The starting design was a 113-residue nanobody, modeled against a DUF4442 domain-containing protein from a Gammaproteobacteria bacterium, where it lay across a largely hydrophobic patch of helices and a neighboring strand.

Target sequence: MLPAGATLFSLFLGWYAPYSGTIRARLEALEPGFARVVLRDRRGVRNHLKSIHAIALINLGEIATGLAVLSTLPGNMRGIVLGLNAEYLKKARGKLTASAKFELPAKIDDNTPCQARTDIVDEAGEVVAIIRADWLIGYKKQL

Starting nanobody: DVQLVESGGGLVQPGGSLRLSCAASESPDALRFLAWYRQGPGEQRELVAVILTGFPPKYADSVKGRFTISRDNAKNMVYLLMSNLRPEDTAVYYCNRLGFGPWGQGTQVTVSS

All structures and binding effects here were computed, and none was tested experimentally. Residues are numbered sequentially along each chain, not by an antibody scheme.

The target's helical Phe12, Trp15 and Tyr16 formed an aromatic cluster, covered by the binder's framework Leu47 and CDR2 residues Val50, Leu52 and Lys58. In CDR1, Phe33 rested against target Leu30, Leu67, Leu70 and Ser71. CDR3 placed Leu98 on target Phe9 and Phe12, with Arg97 and Phe100 along the strand spanning target Leu27 to Leu30. Framework Tyr37, Gln44 and Trp103 held the target's N-terminal region.

The first mutant, Gly54Glu + Phe100Tyr, was expected to be a far weaker binder than the start. In CDR2, the Gly54 backbone had hydrogen-bonded to target Lys140, while Phe100 had covered target Leu27, Glu28 and Ala29. The mutant could not be placed reliably, leaving it unclear whether the new charge or the new hydroxyl mattered more.

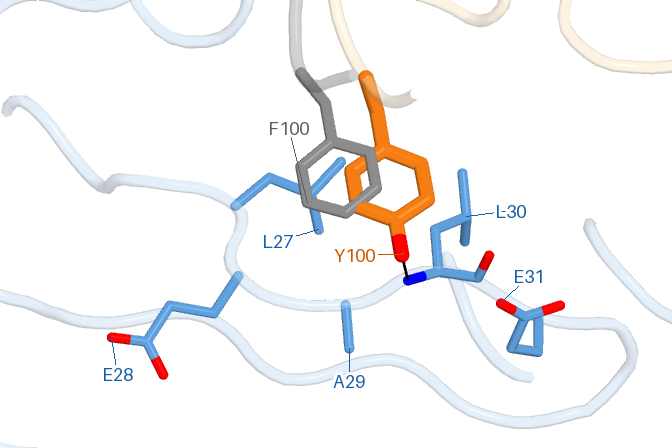
Phe100Tyr beside target Leu27 to Glu31, with the old side chain in gray, the new one in orange and target residues in blue. Each close-up shows one of several predicted models, with close polar atoms joined by dashes; the discussion ignores those that don't recur across predictions.

Phe33Leu + Lys58Leu + Arg97Gly, also made from the start, was predicted to be strongly deleterious. Phe33 had sat among the target's leucines, Lys58 had lain against target Trp15 and Tyr16, and Arg97 had hydrogen-bonded to the backbone of target Leu30. No dependable complex emerged, and the three effects could not be separated.

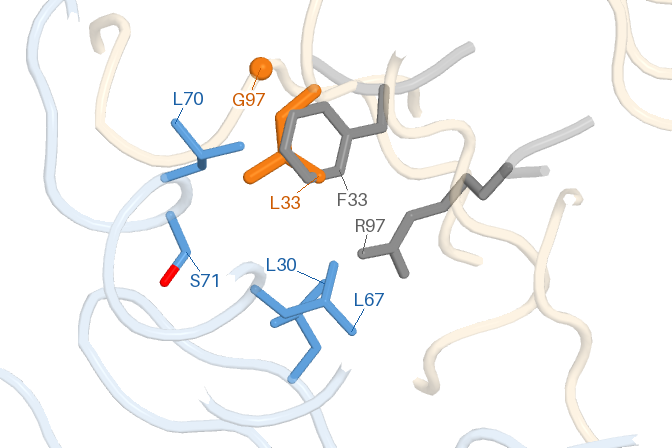
Phe33Leu and Arg97Gly with target Leu30, Leu67, Leu70 and Ser71.

With Asp29Ala + Thr53Asp + Lys58Ile, predicted binding was much weaker. CDR1's Asp29 had leaned on target Pro32, and CDR2's Thr53 had grazed target Leu73 and Gly75. A branched isoleucine may follow the target's aromatic rings less well than a flexible lysine, though the mutant's placement was too uncertain to check.

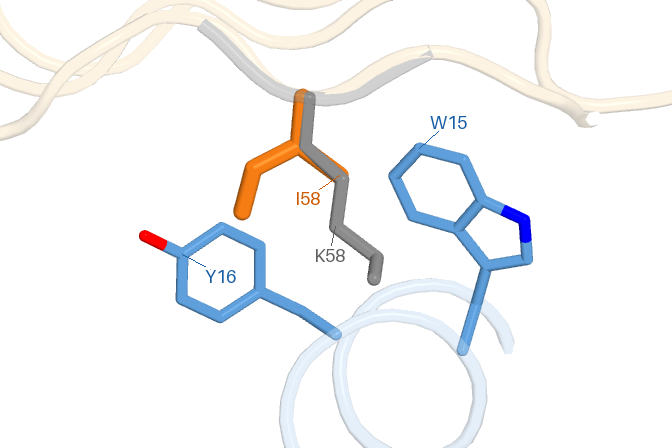
Lys58Ile near target Trp15 and Tyr16, with the mutant overlaid on the earlier design's pose.

Arg32Asn + Phe100Leu was computed to be favorable and became the current lead. In CDR1, Arg32 had hydrogen-bonded to the backbone of target Ser71 and Leu73, whereas Asn32 made no consistent contact. Leu100 kept the contacts with the target strand and added Leu30, and the binder's Leu47 picked up target Leu11. Leucine may fit the strand better than a flat ring, but neither mutation was tried alone.

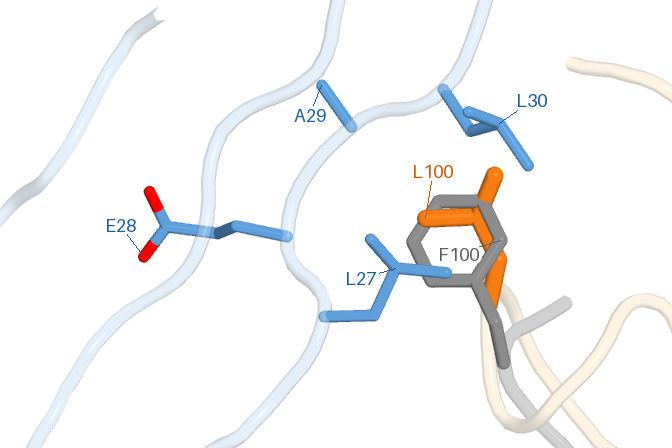
Phe100Leu against target Leu27, Glu28, Ala29 and Leu30.

Against this new lead, Lys58Val + Tyr59Lys was expected to be a much weaker binder. Lys58 had been lying along target Trp15 and Tyr16 and hydrogen-bonding to the Trp15 backbone, while its CDR2 neighbor Tyr59 only brushed Trp15. Valine has neither lysine's reach nor its amino group, a plausible reason why no convincing binding mode was found.

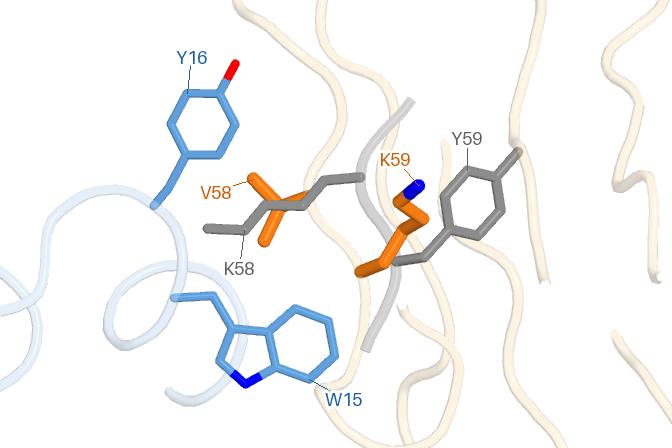
Lys58Val and Tyr59Lys beside target Trp15 and Tyr16.

Predicted binding was weaker for Phe55Tyr + Tyr59Ser. In CDR2, Tyr55 met target Leu70 as phenylalanine had, and Ser59 remained at the fringe of target Trp15. The binder's Leu47 lost its contact with target Leu11, but the mutated sites themselves offered little explanation.

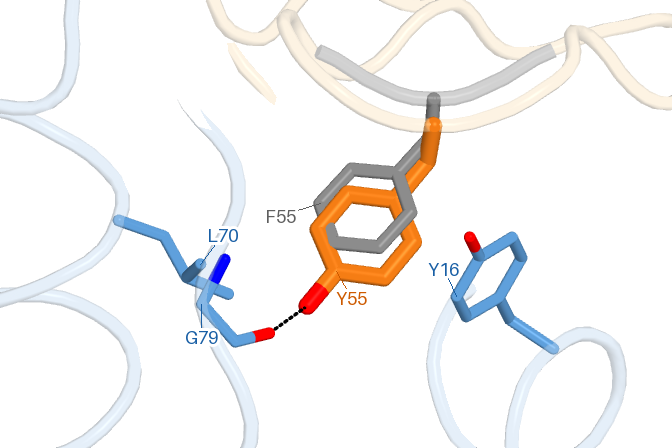
Phe55Tyr with target Tyr16, Leu70 and Gly79.

Phe55Leu + Arg97Ser was computed to be highly unfavorable. Leu55 kept target Leu70 and added Tyr16, but Ser97 lost arginine's hydrogen bond to target Leu30. Elsewhere, the binder's Asn32 gained hydrogen bonds while Tyr37 and Gly54 lost theirs. Serine is probably too short to anchor CDR3 to the strand, which may have let the interface shift.

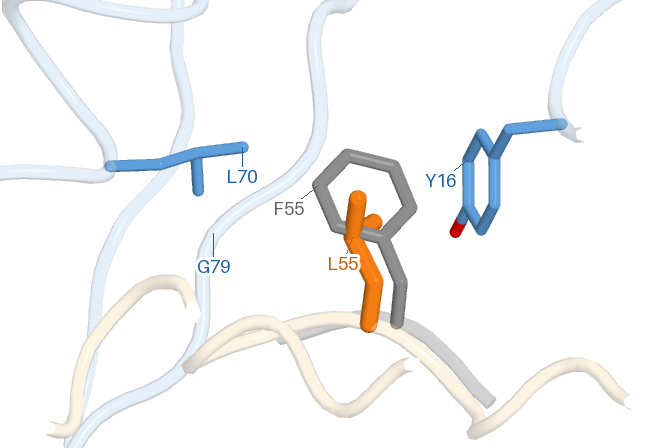
Phe55Leu near target Tyr16, Leu70 and Gly79, with the old binder overlaid on the new pose.

Phe33Leu + Thr53Ser was predicted to be beneficial, and both mutations joined the current lead. Leu33 touched the same target residues as phenylalanine. Where Thr53 had only skimmed the surface, Ser53 hydrogen-bonded to the backbone of target Leu73 and Pro74. The binder's Asn32 also bonded to the backbone of target Ser71 and Leu73, although Gly54 let go of target Lys140. Smaller side chains may have allowed both loops to settle closer.

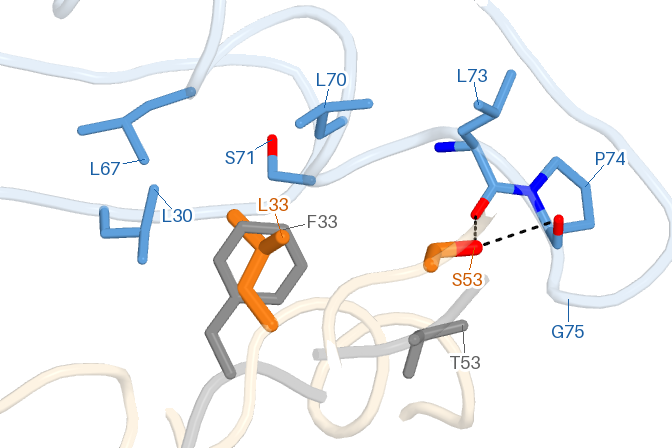
Phe33Leu and Thr53Ser amid target Leu30, Leu67, Leu70, Ser71 and Leu73 to Gly75.

For Tyr59Trp + Leu100Asp, predicted binding was far weaker than for the updated lead. Trp59 stayed marginal to target Trp15. Asp100 retained only target Leu27 from the stretch that leucine had covered, and the binder's Leu52 lost target Phe12. A short carboxylate likely makes a poor substitute for nonpolar packing, especially near target Glu28.

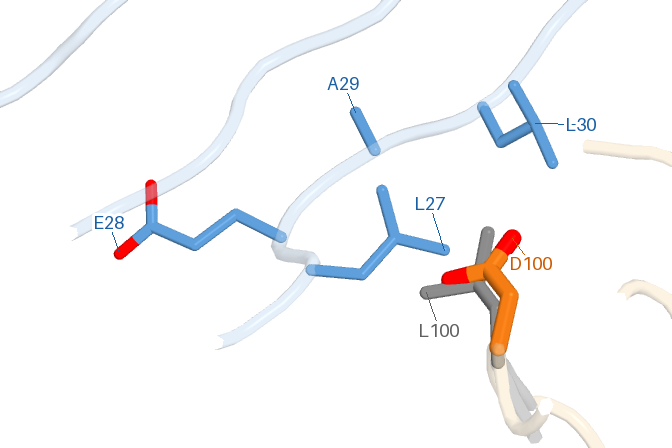
Leu100Asp alongside target Leu27 to Leu30.

Asp29Ser + Leu98Gly was predicted to be severely deleterious. Ser29 gave up target Pro32, and Gly98 had no side chain to press against target Phe9 and Phe12. Despite some new contacts elsewhere, the binder's Leu33 also came away from target Leu70 and Ser71. Removing Leu98 probably left a hydrophobic gap.

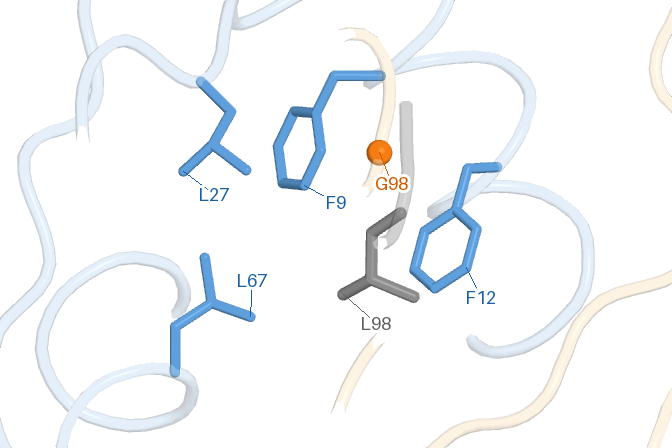
Leu98Gly with target Phe9, Phe12, Leu27 and Leu67.

Leu52Gln + Leu100Asn was expected to be a far weaker binder. Leu52 had nestled against target Phe12 and Tyr16, and Leu100 against the strand. The mutant had no trustworthy placement, consistent with the cost of burying polar amides where leucines had been.

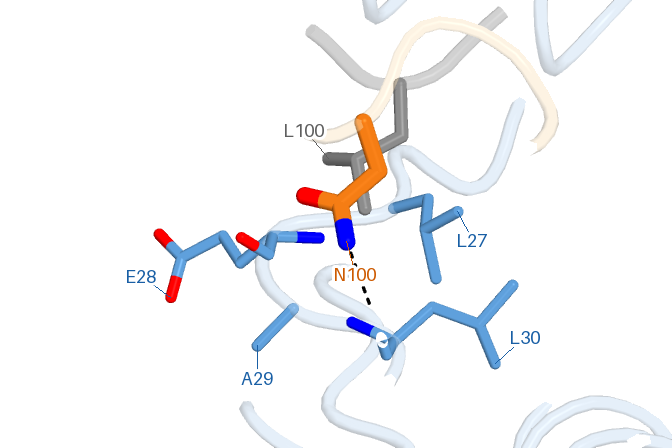
Leu100Asn next to target Leu27 to Leu30.

Asp29Glu + Gly54Gln + Gly101Pro gave stronger predicted binding and was carried forward as the current lead. Glu29 kept target Pro32, and CDR3's Pro101, like the glycine before it, made no lasting contact. Gly54 had hovered near target Met77, Arg78 and Lys140, whereas Gln54 lay against Arg78 and Gly79 and hydrogen-bonded to the Gly79 backbone. The binder's Ser53 also gained target Leu70. Glutamine's reach is a tempting explanation, though proline could have helped by stiffening its loop.

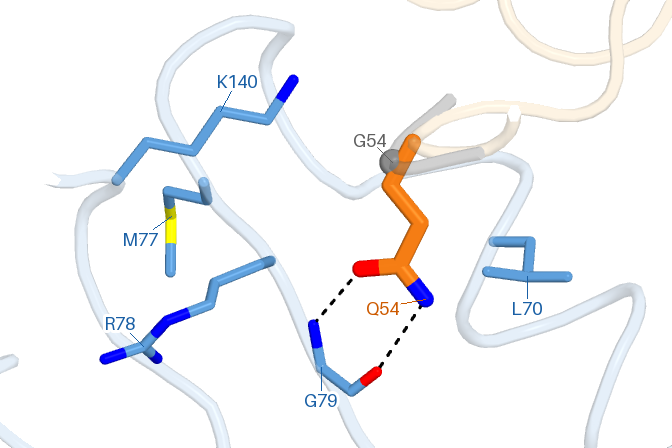
Gly54Gln with target Leu70, Met77, Arg78, Gly79 and Lys140.

Built on that lead, Lys58Ser + Leu98Arg + Gly99Arg was computed to be very unfavorable. Lys58 had held target Trp15 and Tyr16, while in CDR3 Leu98 had covered target Phe9 and Phe12, and Gly99 had lightly touched target Leu8 and Phe9. No well-defined complex resulted. Two arginines probably suit this greasy helix poorly, and shortening Lys58 may have added to the cost.

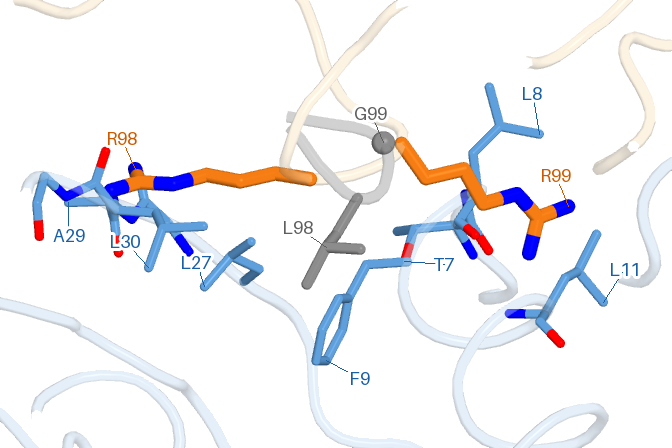
Leu98Arg and Gly99Arg near target Leu8, Phe9 and Leu27 to Glu31, with the mutant overlaid on the earlier design's pose.

Leu52Phe + Phe55Met was predicted to be roughly neutral and was not kept. Phe52 preserved the contacts with target Phe12 and Tyr16 and extended to Leu67 and Leu70, while Met55 lost target Leu70. The binder's Gln54 traded its hydrogen bond to target Gly79 for one to Lys140, and Asn32 lost its bond to target Ser71. Gains and losses apparently canceled.

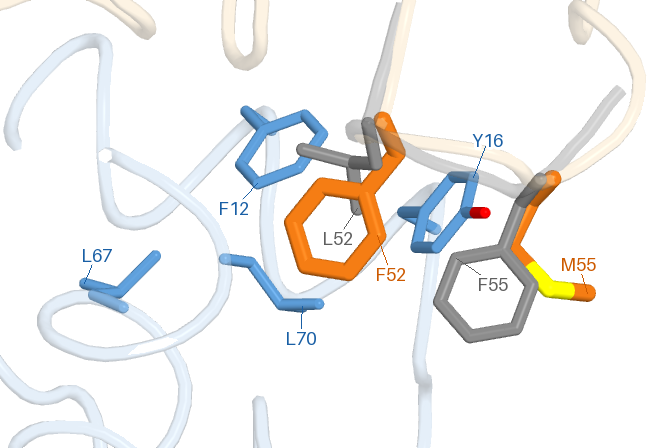
Leu52Phe and Phe55Met among target Phe12, Tyr16, Leu67 and Leu70.

Predicted binding was much weaker with Ala30Glu + Leu52Arg. CDR1's Ala30 had made only glancing contact with target Pro32, whereas Leu52 had sat against target Phe12 and Tyr16. The mutant's position was unresolved, but burying a charge at binder position 52 is a likely penalty, in keeping with the earlier glutamine mutant.

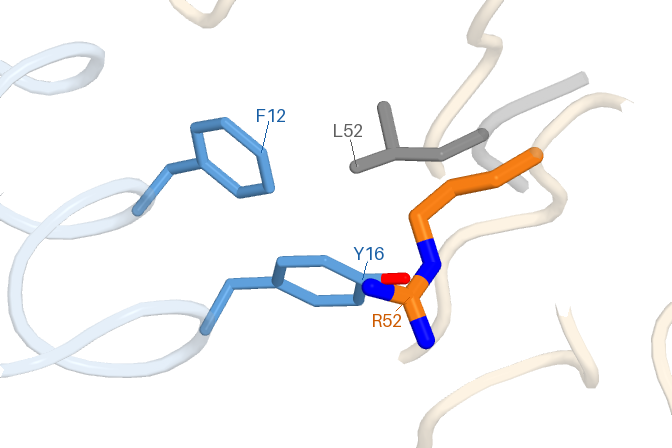
Leu52Arg near target Phe12 and Tyr16, with the mutant overlaid on the earlier design's pose.

The best design overall carried Asp29Glu + Arg32Asn + Phe33Leu + Thr53Ser + Gly54Gln + Phe100Leu + Gly101Pro. Its interface was modeled with confidence, and it was expected to be a far stronger binder than the start.

Final nanobody: DVQLVESGGGLVQPGGSLRLSCAASESPEALNLLAWYRQGPGEQRELVAVILSQFPPKYADSVKGRFTISRDNAKNMVYLLMSNLRPEDTAVYYCNRLGLPPWGQGTQVTVSS

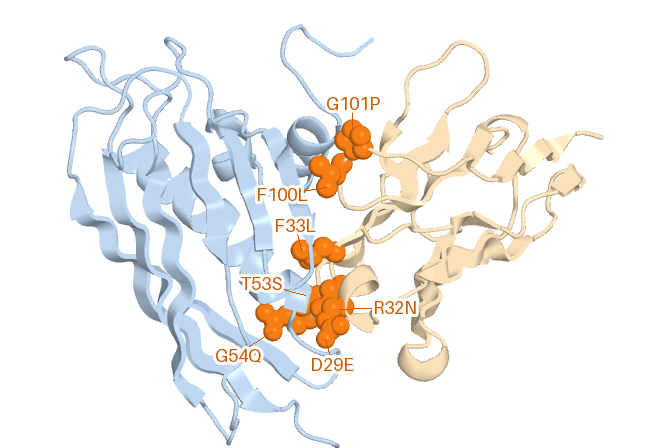
The whole final complex, with the target in pale blue, the binder in pale orange and side chains that differ from the start as orange spheres.

Because mutations always came in groups, the preferences of single positions remain inferences. The predictions favored a nonpolar center: leucine at binder position 33 against the target's leucines, leucine or phenylalanine at 52 and leucine at 98 against the aromatic helix, Phe55 on target Leu70, and leucine at 100 along the strand. The binder's Tyr37, Gln44, Leu47, Val50 and Trp103 supported this interface but were never varied.

Around that center, the predictions favored polar side chains able to reach the target's backbone: Asn32 to target Leu70, Ser71 and Leu73, Gln54 to Gly79, Lys58 to Trp15, and Arg97 to Leu30, with a small serine at binder position 53. In the final model, Arg97 also formed a salt bridge with target Glu31. The changes to avoid, each seen only in mutants with much weaker predicted binding, were replacing Lys58 or Arg97, stripping away or charging the side chain at 98, and putting polar or charged groups at 52 or 100.